# Side-chain swaps in a minibinder against a relaxase

The target is a relaxase from a Herpetosiphonaceae bacterium.

Target sequence: MPTCIKSLHRTTMAIIKASYQTRAKGTKGVMDSHRYYSYREGPDRAQRQWYDRDGRALDFDTAREEMRERAKHYGYTYRITLSTAEAELSPDDYRTVLGEQFPEYYLIEHANTEHPHAHVVAFGKQTVKRDELASMRERLSEREQIREQELVREQARAQEQEQARKQELAREQARRQELDRGWDYER

Starting minibinder: MFEAEFNEDGEISKARFYYEDEDGNSVTLDYENGWIPQYDDDVPDELWEEAAEALEKLIEEAERRR

Folding the sequences together gives this model.
């Protein structure tokens, strides 16, 4: 008898870490963050790409200069890490997680040997409230679960295609054997 | 309670700040290199906002004196 069983979100490693600076701290922290996320050592270093809130890919110099200007304009700058346990999310997924929380932000994905994650440098006029952070974490967990379910469906479809291929090969082999033996028979 | 470490430029590199409101609710904030943490869902917004504002002022005052 099926019960209403919650999804696998209990095992979630969906983690959001956030910290902020005020404009009074200047631009050094933001510039250090851009440098670190852009150029820190790792196997994925050559493939890293900054994206803005609209999904536009930016080269590193453009992203740096935009971040510098945003840091001067907005009162708050956030540094956010979005992590999943195993699911590799797309930039569009991460943008869905962030939603409309920040008027400007810049997102870079890091792929390493541990948990998939993205770093975000975001700008706003207010600090983030607890329920807003919780909502982002819920969306992150939801996107993680959706991606996991997509992988399950892809694996099931691949297994069905493999079975169909095996059955077709078996029918072809049986047909060949009948042709070889039918040549010996009369009719 | 506020404990801080300074770098060579007179800026705070690490600090630990304990904040307690009038009702005895508390939070500890671990500041690093200009960044004020915003931790998990268990800390009410008003408590965290008060603690973060107090920490910002303490950092500013401490760096000014150096």
């Amino acid at each position: 008898m099926p019960t209403c069983i919650k999804s696998l979100h209990r095992t979630t490693m969906a983690i959001i870490k956030a910290s902020y600076q005020t404009r009074a701290k200047g631009t050094k922290g933001v510039m250090d963050s851009h440098r670190y996320y852009s150029y820190r050592e790792g196997p994925d270093r050559a493939q890293r790409q900054w994206y803005d809130r609209d999904g536009r890919a930016l080269d590193f110099d453009t992203a740096r200069e935009e971040m510098r200007e945003r840091a001067k304009h907005y009162g708050y700058t956030y540094r956010i890490t979005l992590s999943t346990a195993e699911a590799e999310l797309s930039p569009d997924d991460y943008r869905t997680v962030l939603g409309e929380q920040f008027p400007e932000y810049y997102l870079i994905e890091h792929a390493n040997t541990e948990h998939p994650h993205a770093h975000v440098v975001a700008f706003g006029k207010q600090t983030v409230k607890r329920d807003e952070l919780a909502s982002m974490r819920e969306r992150l967990s939801e996107r993680e679960q959706i991606r996991e379910q997509e992988l399950v469906r892809e694996q099931a479809r691949a297994q069905e295609q493999e079975q169909a291929r095996k059955q077709e090969l078996a029918r072809e082999q049986a047909r060949r054997q009948e042709l070889d033996r039918g040549w010996d028979y009369e009719r | 309670m506020f404990e801080a470490e300074f770098n060579e430029d007179g800026e705070i590199s690490k600090a630990r700040f304990y904040y307690e409101d009038e009702d005895g609710n508390s939070v500890t904030l671990d500041y690093e290199n200009g960044w004020i943490p915003q931790y998990d869902d268990d800390v009410p917004d008003e408590l965290w906002e008060e603690a973060a504002e107090a920490l910002e002022k303490l950092i500013e005052e401490a760096e000014r004196r150096r």

All structures and effects on binding described here were predicted computationally, not measured.

## Trial 1: Q38L+D45N

Q38L+D45N lowered predicted affinity, so the starting design remained the parent sequence. In a binder loop, Q38 had hydrogen-bonded to target Y78 and the backbone of target V128. Leucine kept the backbone pairing with target A18 and packed nearby, but its side chain cannot hydrogen-bond. In the binder's helix, N45 lost aspartate's bond to the target R130 backbone, and E49 lost its salt bridge to target K129. These polar losses probably outweighed the new packing.

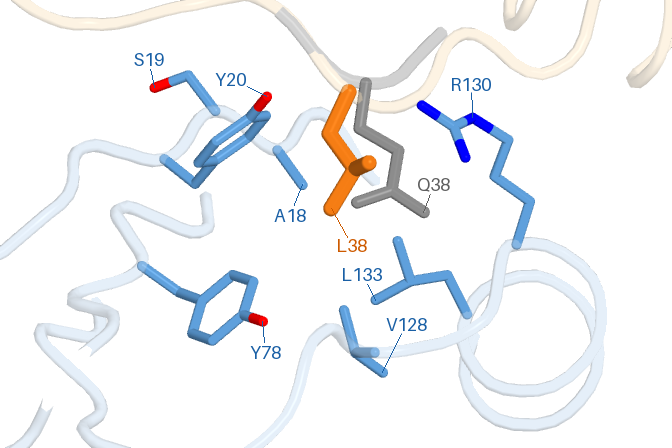
Q38L near target A18, Y78 and V128, with the old side chain gray, the new one orange and target residues blue. Throughout, dashed lines are the polar contacts of just the one model drawn; only those that persist from model to model count as bonds in the text.

## Trial 2: L58E

L58E was computed to be unfavorable and was dropped. Neither residue at this helix position made steady target contact, although binder Q38 lost its hydrogen bond to target Y78. Replacing a hydrophobic residue with a charged one may have disturbed the binder's own packing.

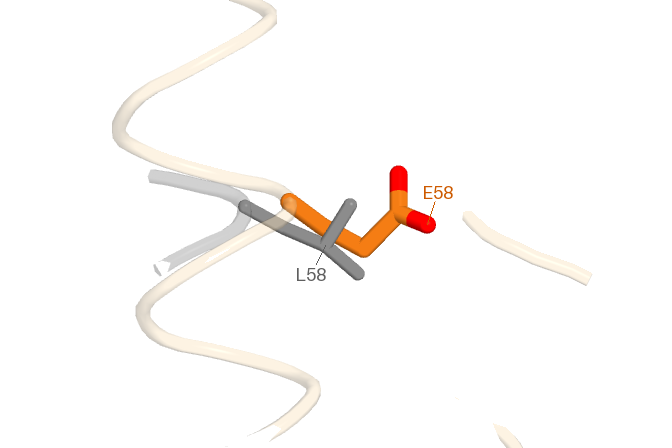
L58E, with no target residue close enough to be drawn.

## Trial 3: I36V+Y39T+D40E

I36V+Y39T+D40E came out far behind in the prediction, with no reliable bound structure. On the binder's fourth strand, I36 had paired backbones with target Y20 and packed against it, while loop residues Y39 and D40 only grazed the target. The shorter valine may have weakened that strand anchor, but the swaps were not tested separately.

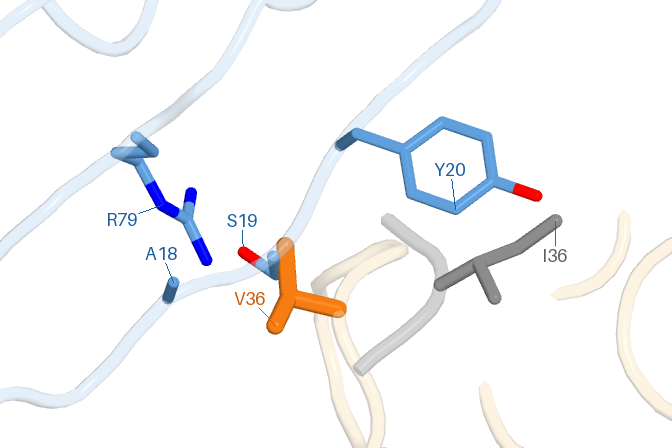
I36V laid onto the parent's pose, near target A18, S19, Y20 and R79.

## Trial 4: P37I+D40E+A52Q

Predicted affinity was higher with P37I+D40E+A52Q, which became the parent sequence. Binder D40 had scarcely reached target R137, whereas the longer glutamate formed a salt bridge with it and packed against target L133. In the helix, Q52 rested on target Y20, which alanine had only brushed. Strand residue I37, like proline, made little contact. Extra reach plausibly helped, though no single swap can be credited.

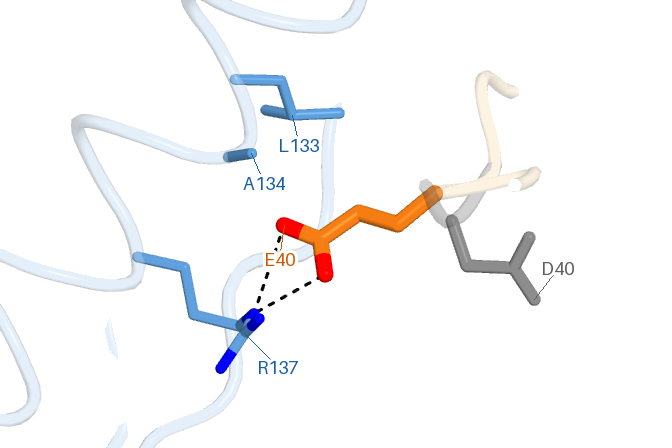
D40E beside target L133, A134 and R137.

## Trial 5: I37L+V43T

I37L+V43T was predicted to destabilize the complex and was discarded. Binder L37 skimmed target A18 and S19 just as isoleucine had, and loop residue T43 gained a backbone hydrogen bond to target R130. However, binder Q38 and E56 both stopped packing on target Y20, which may have cost more than the new bond supplied.

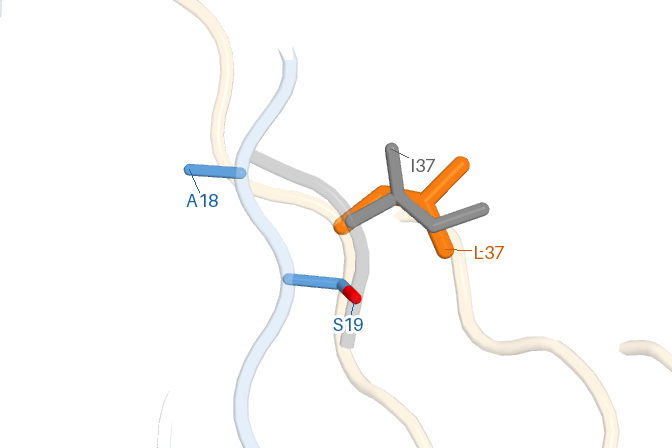
I37L beside target A18 and S19.

## Trial 6: E53R

E53R was predicted to be beneficial and joined the parent sequence. Glutamate at this helix position had no lasting target contact. Arginine, a long hydrogen-bond donor, reached target Y20, and binder E49 gained a hydrogen bond to target T127. As a lone swap, it clearly accounted for the predicted gain, probably through these bonds.

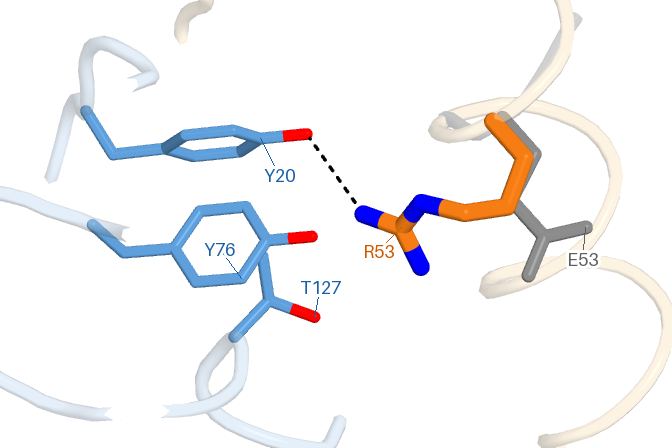
E53R near target Y20, Y76 and T127.

## Trial 7: W35Y+I36D+E40K

With W35Y+I36D+E40K, predicted affinity fell sharply and the binder could not be placed with confidence. Binder W35 had spread its broad ring over target S19, Y20, Q21, G29, T77 and R79, a surface tyrosine would cover less fully. Aspartate put a charge where I36 had packed on target Y20, and lysine reversed the charge that had paired with target R137. Any of these could have contributed.

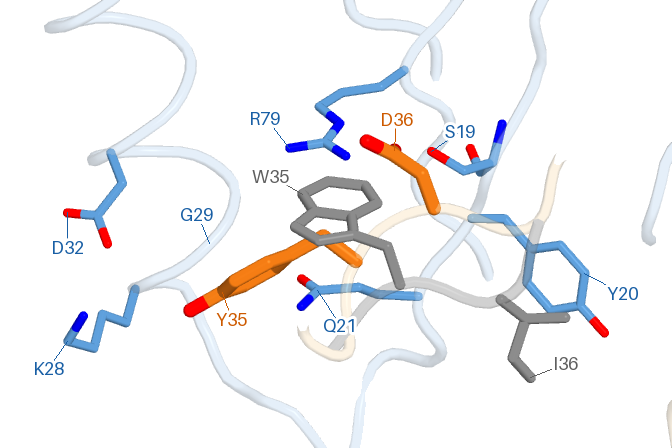
W35Y and I36D laid onto the parent's pose, near target S19, Y20, Q21 and R79.

## Trial 8: E40K+R53M

E40K+R53M was computed to be strongly unfavorable, and the parent sequence stayed. Binder K40 placed a positive charge near target R137, turning a salt bridge into a likely repulsion. M53 could not replace arginine's hydrogen bond to target Y20, and the bond from binder E49 to target T127 disappeared too.

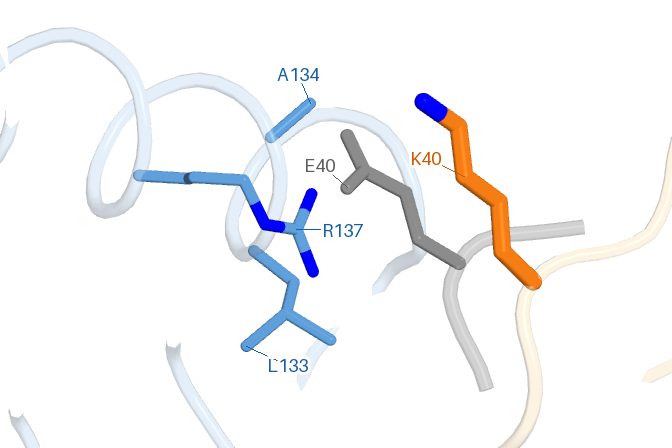
E40K beside target L133, A134 and R137.

## Trial 9: E60D

E60D was predicted to be neutral and was not kept. Neither acid at this helix position engaged the target steadily. Binder Q38 lost its packing on target Y78, with no evident cost.

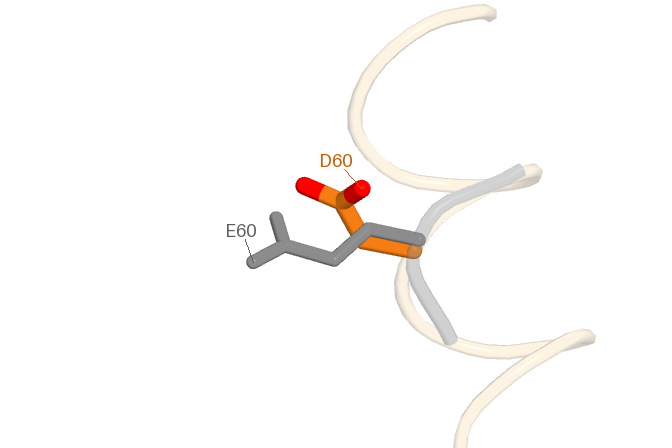
E60D, with no target residue near enough to show.

## Trial 10: L29S+Q52Y

L29S+Q52Y came out ahead in the prediction and became the parent sequence. Position 29, on the binder's third strand, made no steady target contact either way, and Y52 touched target Y20 less than glutamine had. Elsewhere, binder D42 gained a salt bridge to target R130, while E49 lost its bond to target T127. The new bridge may have helped, but the swapped residues' own contacts do not explain the result.

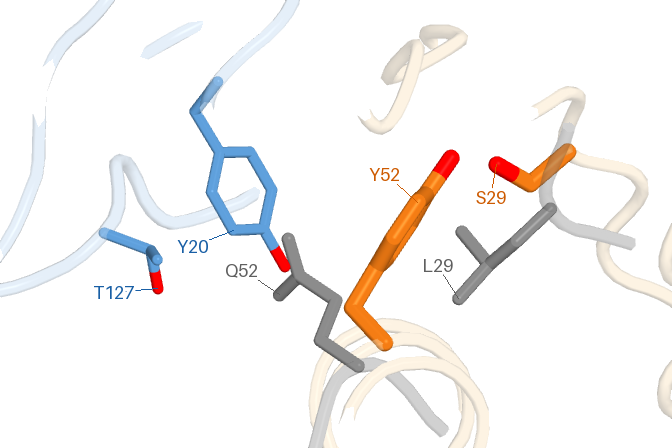
Q52Y and L29S, shown with target Y20 and T127.

## Trial 11: I12V+E40D+R53E

I12V+E40D+R53E was predicted to be deleterious and was set aside. Binder loop position 12 had no steady target contact before or after. D40 kept the salt bridge to target R137 but lost glutamate's packing on target A134. E53 gave up arginine's hydrogen bonds to target Y20 and T127, consistent with trial 6, and binder D41 and D42 let go of target R130.

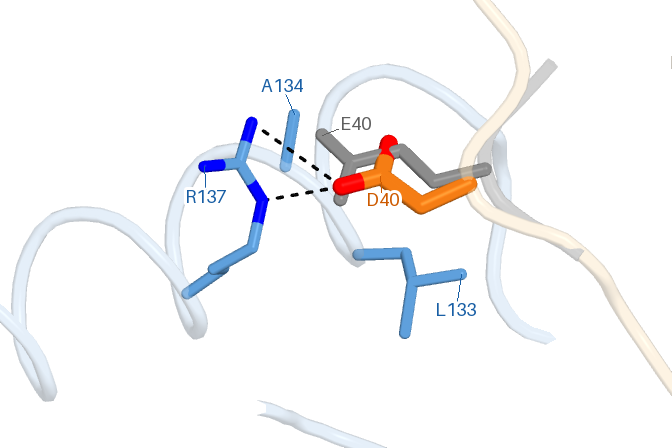
E40D beside target L133, A134 and R137.

## Trial 12: I36F+E40V+D42S

Predicted affinity was much lower for I36F+E40V+D42S. Binder F36 preserved both backbone pairing and packing with target Y20. V40 packed on the target helix but could not form a salt bridge with its R137, although binder D41 picked one up. S42 lost the bridge to target R130, as did binder D45. Removing acids from a loop facing arginines is a plausible cause, though the bulkier F36 may share responsibility.

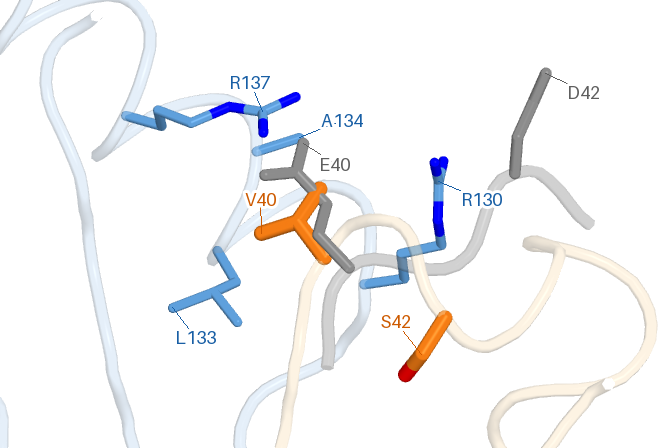
E40V and D42S near target R130, L133, A134 and R137.

## Trial 13: I36S+E40Q

I36S+E40Q was predicted to destabilize the complex greatly, leaving no dependable binding pose. Serine offers little of the hydrophobic surface that binder I36 had laid against target Y20. Glutamine matches the length of E40 but lacks the charge for a salt bridge with target R137. Either loss could have mattered.

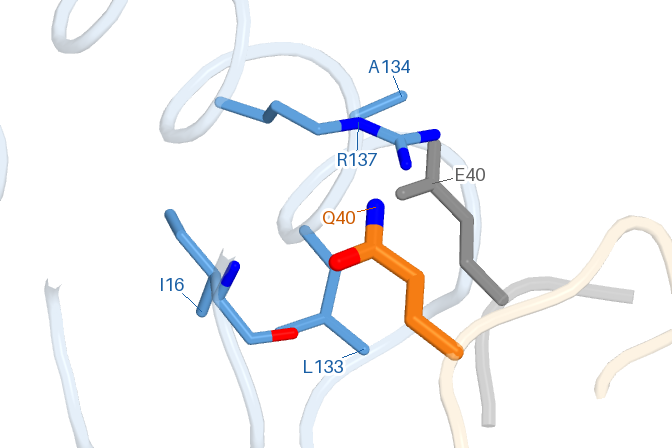
E40Q near target I16, L133, A134 and R137.

## Trial 14: W48V+E49I

W48V+E49I fell far behind in the prediction, and its placement on the target was uncertain. From the binder's helix, W48 had packed along target V128, K129 and R130, while E49 only brushed the same loop. Losing the large tryptophan ring seems the likelier cause, though it was not tested alone.

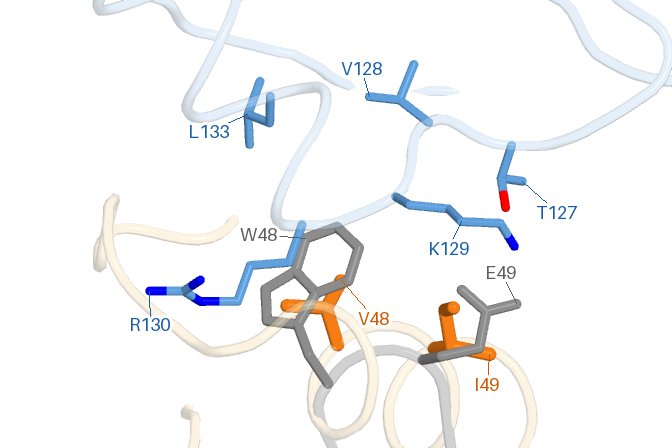
W48V and E49I laid onto the parent's pose, near target T127, V128, K129 and R130.

## Trial 15: G34Y+R53F

G34Y+R53F was computed to be highly unfavorable and gave no trustworthy pose. Binder G34, in the loop before the fourth strand, had made a backbone hydrogen bond to target Q21, possibly in a conformation that suits glycine better than tyrosine. Phenylalanine also cannot supply the hydrogen bonds from binder R53 to target Y20 and T127.

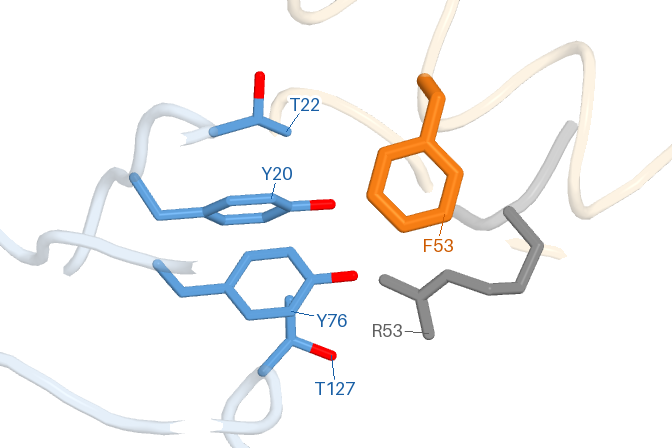
R53F laid onto the parent's pose, near target Y20, T22, Y76 and T127.

## What this target wants

The best design came from trial 10 and carried L29S+P37I+D40E+A52Y+E53R. Its interface was modelled with confidence, and its predicted affinity was far higher than the starting design's.

Final minibinder: MFEAEFNEDGEISKARFYYEDEDGNSVTSDYENGWIIQYEDDVPDELWEEAYRALEKLIEEAERRR

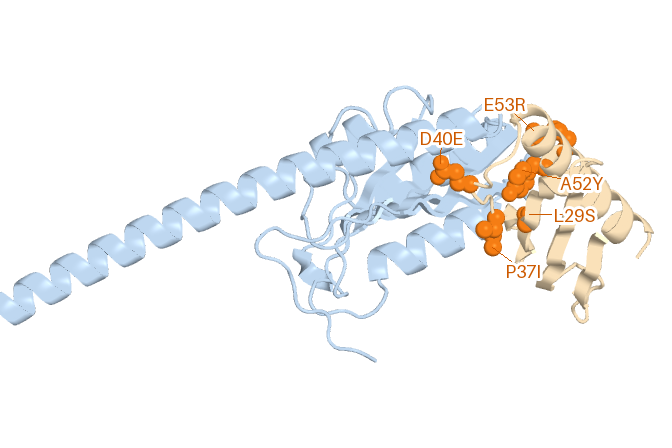
The final complex, with the target pale blue, the binder pale orange and side chains that differ from the start as orange spheres.

The predictions favor a binder whose backbone pairs with the target strand at A18 and Y20. On the binder, that segment was best served by glycine at 34, a broad tryptophan at 35, isoleucine at 36 and a hydrogen-bonding glutamine at 38. From the binder's helix, they favor W48 against the target's V128–R130 stretch and R53 donating hydrogen bonds to target Y20 and T127. Binder E56 also bonded to target Y20, and binder Y31 and E63 held target K25, though these were never varied.

The predictions also favor an acidic binder loop, with E40 facing target R137 and D42, supported by helix residue D45, facing target R130. They argue against neutral or positive residues at binder position 40, shrinking either tryptophan, and replacing I36, R53 or the interior-type leucine at 58. Most of these warnings rest on combined swaps, so they are less certain than the predicted benefit of arginine over glutamate at 53.